# Nanobody variants against a DUF1893 domain-containing protein

Target, a DUF1893 domain-containing protein from Chloroflexota: MYTDMFSAFLASDDTLRIYQDETLIFSSQKDQLLPLLEYITDYGSEQQPVTLFDKIMGNAAALLAIKATCREVYSPLGSELAIKTLEKFGIEYHLTEIVPYIQRPDGKGMCPMEKLSIGKEPEEFYQEIKTRIEANKK

Starting nanobody, numbered sequentially along the chain: EVQLVESGGGLVQPGGSLTLSCAASGFTFSIFLSAWYRQAPGKKRELVAYILSDGTTNYMDSVKGRFTISRDNAKNSVYLQMNSLRAEDTAVYYCAALTRVSRGASWGQGTLVTVSS

This is the structural model for those sequences.
Amino acid sequence: MYTDMFSAFLASDDTLRIYQDETLIFSSQKDQLLPLLEYITDYGSEQQPVTLFDKIMGNAAALLAIKATCREVYSPLGSELAIKTLEKFGIEYHLTEIVPYIQRPDGKGMCPMEKLSIGKEPEEFYQEIKTRIEANKK
Amino acid sequence: EVQLVESGGGLVQPGGSLTLSCAASGFTFSIFLSAWYRQAPGKKRELVAYILSDGTTNYMDSVKGRFTISRDNAKNSVYLQMNSLRAEDTAVYYCAALTRVSRGASWGQGTLVTVSS
């Protein structure tokens, strides 16, 4: 069941899909953390627990998935930092490839969002990222 | 950035074989998943097979035992060996790559495979 949904996700241009049970309730092709922020902001955390498919599950994405009331996550790529956070909050995860941390595009060090996420709680991180996005719009 | 170029498509009779090739260039060290997709006329694009950087493979059910995905890291190339071809395998085949640094996939231009007598 979720294996078929995961294969469909990999075959798609979507970067994020969110299911409630077996029903697709949100999808986006936008990059980075924007889809998760949009979902949390527009749909809130009042809905029933969801299953989340993301093309990259770093620690930043993990914190936002928890804020989104995620029950389980699927991704072709995840980090050990994300796994620690997901396990701390009891989130089931299915990650195809696991790396120590999400790298910068040049391969030289940790991705800025991965670094920013270290040591943060889900609500704390969500508010910080939301503030950064609002500042960039100005 | 990663660029992908497919080759090896063509016309083949049922029961025949073809090998598709996908050459990657650019920042290829970031690729962790390489895949073959196909799209038949009037149908949605579907995942055929993928291979991870550690060599782990996965196949759609209808091609298991007939198709083999492989990789040559020295040539930055991924291959799809297609055996026992059937009419329903007729499609444009696309190479795709997922990188560790972007959620978007890189795609090739596609190569047509026609299985017909």
């Amino acid at each position: 069941m979720y294996t078929d949904m995961f294969s469909a996700f990999l075959a798609s241009d979507d970067t994020l899909r969110i299911y409630q049970d077996e029903t697709l309730i949100f999808s986006s092709q936008k990059d980075q953390l924007l889809p998760l922020l949009e979902y949390i902001t527009d749909y809130g955390s009042e809905q029933q627990p969801v299953t989340l498919f993301d093309k990259i599950m770093g620690n930043a994405a993990a914190l936002l998935a928890i804020k989104a009331t995620c029950r389980e996550v699927y991704s072709p790529l995840g980090s050990e930092l994300a796994i620690k956070t997901l396990e701390k909050f009891g989130i089931e995860y299915h990650l195809t490839e696991i790396v120590p941390y999400i790298q910068r595009p040049d391969g030289k060090g940790m991705c800025p969002m991965e670094k920013l996420s270290i040591g943060k709680e889900p609500e704390e991180f969500y508010q910080e990222i939301k503030t950064r996005i609002e500042a960039n719009k100005k | 950035e990663v660029q992908l170029v497919e080759s090896g498509g063509g016309l083949v009779q049922p029961g025949g074989s073809l090998t598709l090739s996908c050459a990657a260039s650019g920042f290829t060290f970031s690729i962790f998943l390489s895949a073959w997709y196909r799209q038949a006329p009037g149908k949605k694009r579907e995942l055929v097979a993928y291979i991870l950087s550690d060599g782990t493979t996965n196949y759609m059910d209808s091609v298991k035992g007939r198709f083999t995905i492989s990789r040559d890291n020295a040539k930055n190339s991924v291959y799809l060996q297609m055996n026992s071809l059937r009419a329903e395998d007729t499609a444009v085949y696309y190479c795709a790559a997922l990188t560790r640094v972007s959620r978007g996939a890189s795609w090739g231009q596609g190569t047509l495979v026609t299985v017909s007598s």

All structures and changes in binding were predicted, not measured.

## S102->W

With S102->W in CDR3, the predicted interface was worse than that of the starting design, which served as the reference. The serine had hydrogen-bonded to target D31, whereas the tryptophan variant could not be placed reliably. A bulky ring may have been a poor substitute for a small hydroxyl beside that acidic residue.

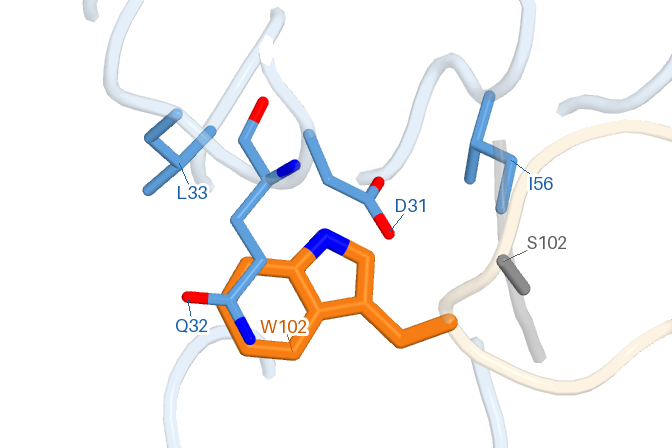
S102->W overlaid on the reference pose near target D31, Q32 and I56, with the old side chain gray, the new one orange and target residues blue. These views use one predicted model apiece and draw its polar contacts as dashes; the text goes by what most predictions agree on, which may be fewer bonds.

## F32->K

The CDR1 mutation F32->K was predicted to destabilize binding. The phenylalanine had rested against target P76, L77 and E97, and no dependable pose emerged with lysine. Any attraction to E97 apparently did not make up for losing the ring.

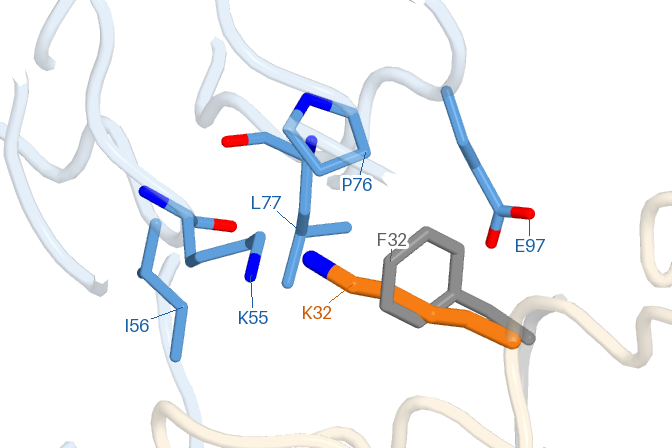
F32->K overlaid on the reference pose, beside target P76, L77 and E97.

## R103->S

What R103->S did, basically, was reduce predicted binding. This CDR3 arginine had formed a salt bridge with target D54, hydrogen-bonded to the backbone of Q32 and I56, and lain against T15, Q32, K55 and I56. Serine was presumably too short to span that network, and the variant had no convincing pose.

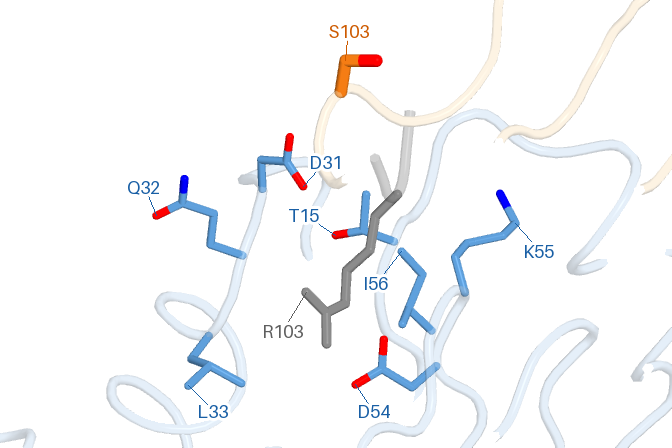
R103->S overlaid on the reference pose, among target T15, Q32, D54, K55 and I56.

## F32->S

With F32->S, the modelled complex seemed more loosely bound. Serine offered little to replace the ring's nonpolar contact with target P76 and L77, which may be why the binder's placement became uncertain. The starting design remained the reference.

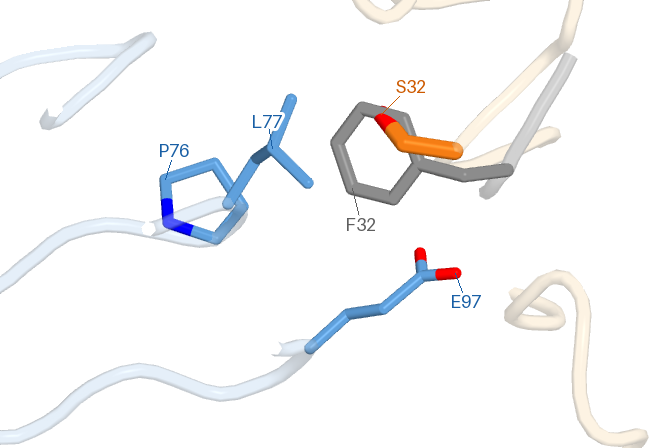
F32->S beside target P76, L77 and E97.

## L52->F

The predicted interface for L52->F in CDR2 was better than the reference's. Leucine had touched only target T96, while phenylalanine kept that contact and also reached P76. Aromatic rings often sit well against proline, a plausible source of the gain. Binder F27 also picked up target G107. This variant became the reference.

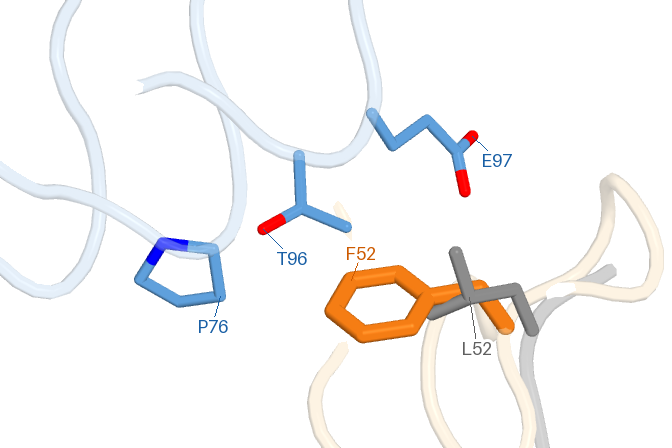
L52->F beside target P76, T96 and E97.

## R103->Y

The computed verdict on R103->Y was that it strongly destabilized binding. Tyrosine is large and can donate a hydrogen bond, but it lacks the positive charge that had paired with target D54. No reliable pose was found, suggesting that bulk could not stand in for arginine.

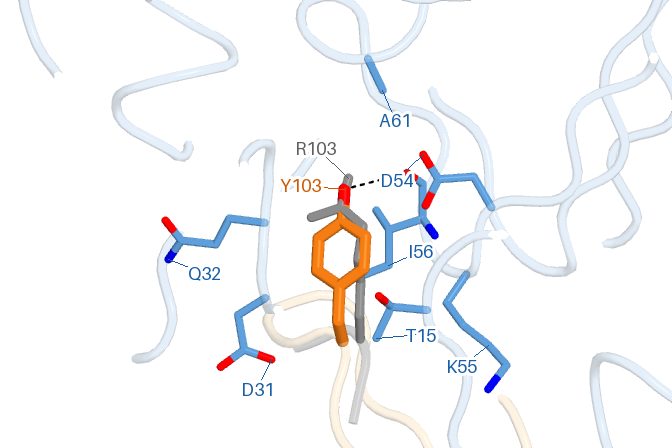
R103->Y among target T15, Q32, D54, K55 and I56.

## D54->N

In short, D54->N in the binder's CDR2 boosted predicted binding. Aspartate had made no consistent target contact, but asparagine hydrogen-bonded to the backbone of target T96. An amide can donate a hydrogen bond where a carboxylate cannot, and shedding a negative charge near target E97 may also have helped. Although binder F27 lost its contact with target G107, the mutation was carried forward with L52->F.

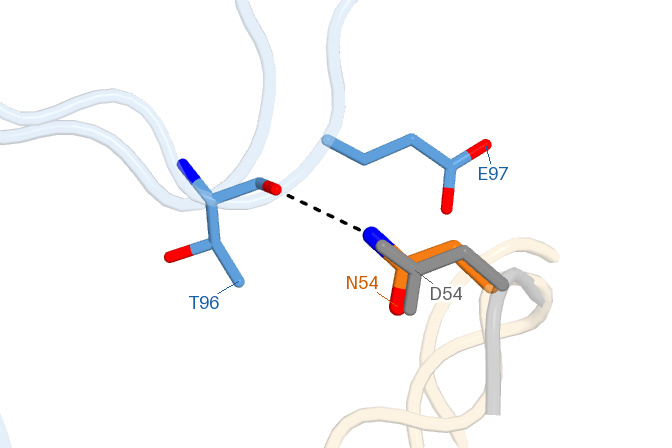
Binder D54->N next to target T96 and E97.

## F52->E

With F52->E, the modelled complex looked far more loosely bound. The ring had covered target P76 and T96, and the glutamate variant had no trustworthy placement. It probably suffered both from lost nonpolar contact and from bringing an acid close to target E97.

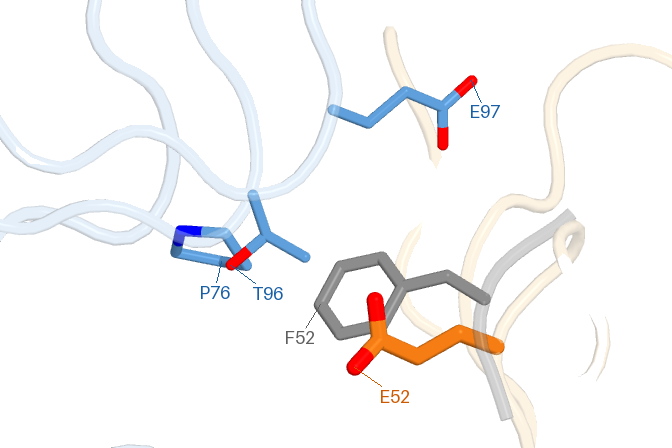
F52->E beside target P76, T96 and E97.

## S53->Y

S53->Y in CDR2 gave a poorer predicted interface than the reference. Serine had hydrogen-bonded to target E97, but tyrosine only grazed it, perhaps because its hydroxyl sat too far from the backbone. New contacts from binder F27 to target D106 and from binder F52 to target E97 did not compensate.

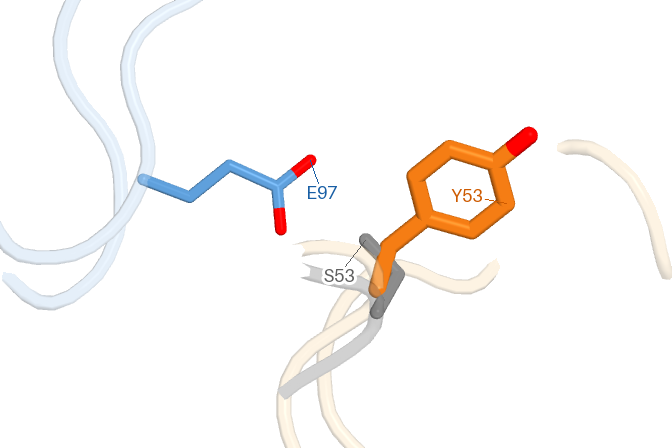
S53->Y next to target E97.

## R103->Q

R103->Q was predicted to be heavily destabilizing for binding, and its pose was unresolved. Glutamine has hydrogen-bond donors, but it is neutral and shorter than arginine. Polarity alone seemed insufficient to engage both target D54 and the backbone of Q32 and I56.

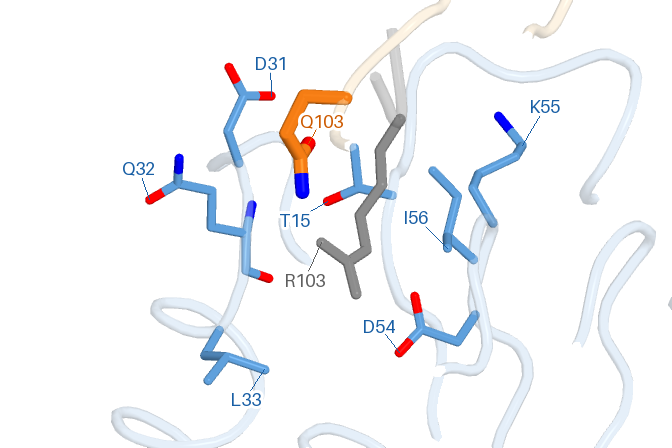
R103->Q among target T15, Q32, D54, K55 and I56.

## Y50->E

What Y50->E did in CDR2 was lower expected binding. Tyrosine had leaned on target L10, whereas glutamate hardly reached it, and a carboxylate is a poor partner for leucine anyway. The backbone of binder S53 gained a hydrogen bond to target E97, but that did not offset the change.

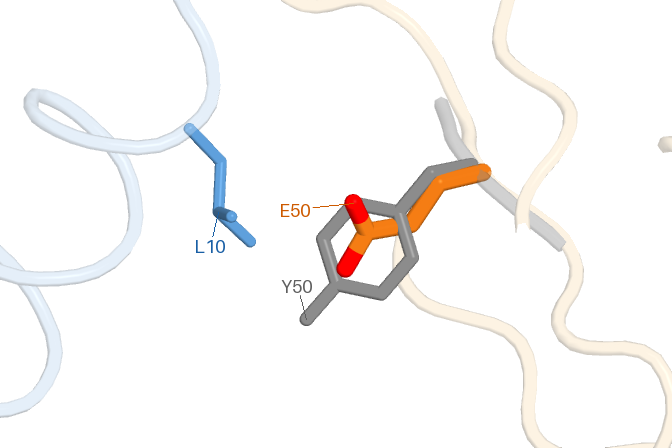
Y50->E next to target L10.

## F52->I

With F52->I, the predicted complex seemed less tightly bound. Isoleucine kept target T96 but missed P76, as leucine had, so the ring's reach appeared to matter beyond hydrophobicity. Binder L98 gained contact with P76, but binder N54 lost its hydrogen bond to target T96, and binder Y50 and V101 came away from target L10 and Q103, respectively.

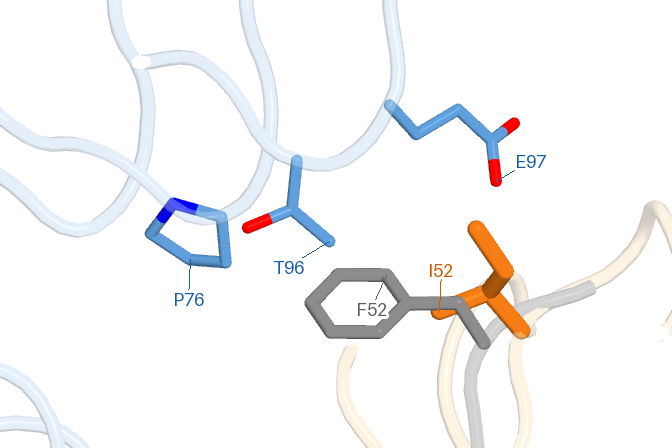
F52->I beside target P76, T96 and E97.

## F32->S on the L52->F + D54->N background

This time, the predicted interface for F32->S was about equal to that of the reference, which stayed unchanged. Serine traded the ring's packing against target P76, L77 and E97 for a hydrogen bond to E97, and binder L98 picked up target K55. The same mutation had hurt the starting design, so the added CDR2 contacts may have made this ring more dispensable.

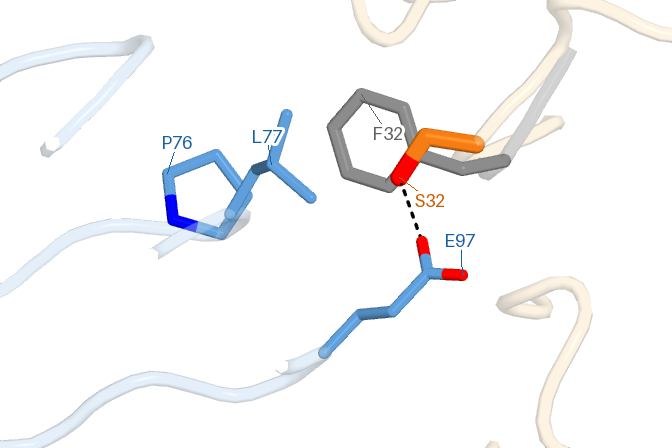
F32->S with target P76, L77 and E97.

## R103->V

For R103->V, the prediction was a large destabilization of binding, with no credible pose. Short, branched and nonpolar, valine could supply neither the salt bridge to target D54 nor side-chain hydrogen bonds to the target backbone, which probably explained the drop.

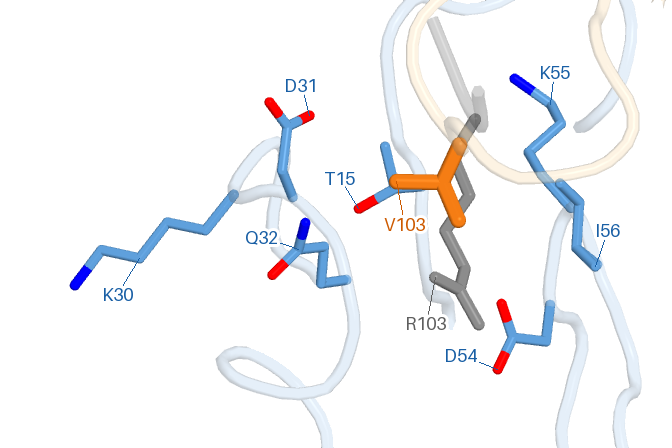
R103->V among target T15, Q32, D54, K55 and I56.

## G104->K

Put simply, G104->K in CDR3 greatly boosted predicted binding. Glycine had had no lasting contact with the target, while lysine hydrogen-bonded to the backbone of target Q29 and lay against D31. Its length and positive charge probably suited this loop, though no salt bridge was modelled. Binder F27 also gained contact with target D106. The variant became the reference.

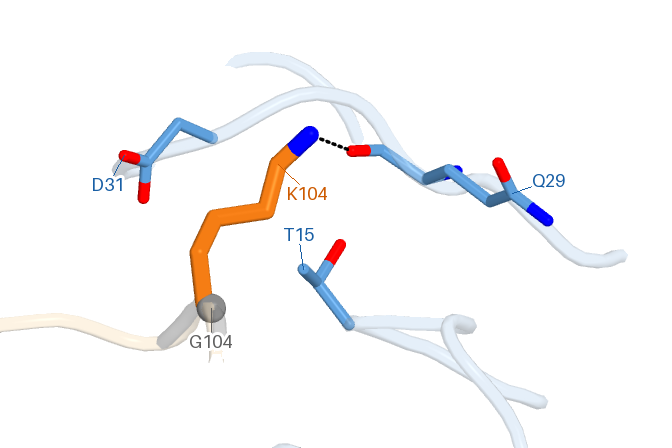
G104->K near target T15, Q29 and D31.

## F32->W

With F32->W, the modelled complex seemed much more loosely bound, and the mutation was dropped. Tryptophan touched the same target residues as phenylalanine, P76, L77 and E97, while binder N54 lost its hydrogen bond to the backbone of target T96. The larger ring may have nudged CDR2, but the contacts did not fully explain so large a loss.

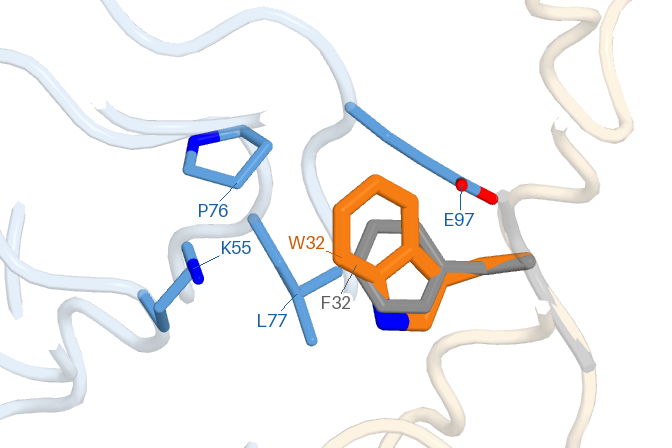
F32->W beside target K55, P76, L77 and E97.

## L52->F + D54->N + G104->K

The best design overall carried L52->F + D54->N + G104->K. Its predicted binding was far better than that of the starting nanobody, with moderate confidence in the modelled interface.

Final sequence: EVQLVESGGGLVQPGGSLTLSCAASGFTFSIFLSAWYRQAPGKKRELVAYIFSNGTTNYMDSVKGRFTISRDNAKNSVYLQMNSLRAEDTAVYYCAALTRVSRKASWGQGTLVTVSS

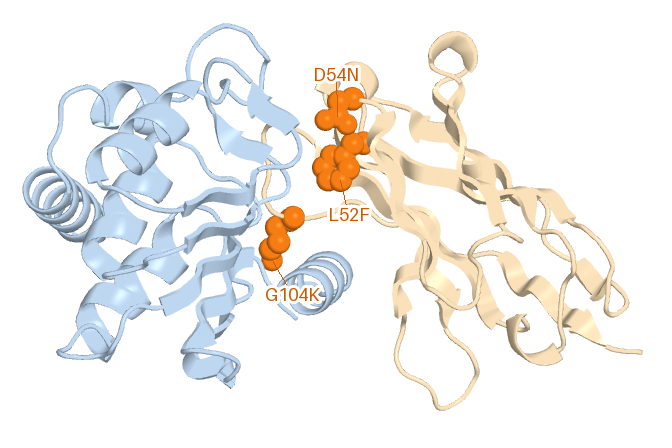
The whole final complex, with the target pale blue, the binder pale orange and the side chains from L52->F + D54->N + G104->K as orange spheres.

In CDR3, the predictions favored long, positively charged side chains: arginine at 103 to bridge target D54 and nearby backbone, and lysine at 104 to reach target Q29 and D31. Around target P76, L77, T96 and E97, they favored phenylalanine at binder positions 32 and 52, with small, neutral hydrogen-bonding residues alongside, serine at 53 and asparagine at 54. Binder Y50 supplied a ring against target L10.

Other modelled contacts were never varied, so their importance was untested. These included salt bridges from binder R45 and R100 to target D13 and E97, respectively, framework Y37 and L47 against target A11, and binder F27 and V101 against target P105.

The predictions argued against replacing binder R103, placing acids at 50, 52 or 54, using an aliphatic residue at 52, or swapping the serines at 53 and 102 for large aromatics. At binder position 32, they disfavored lysine and especially tryptophan, and tolerated serine only with F52 and N54 in place.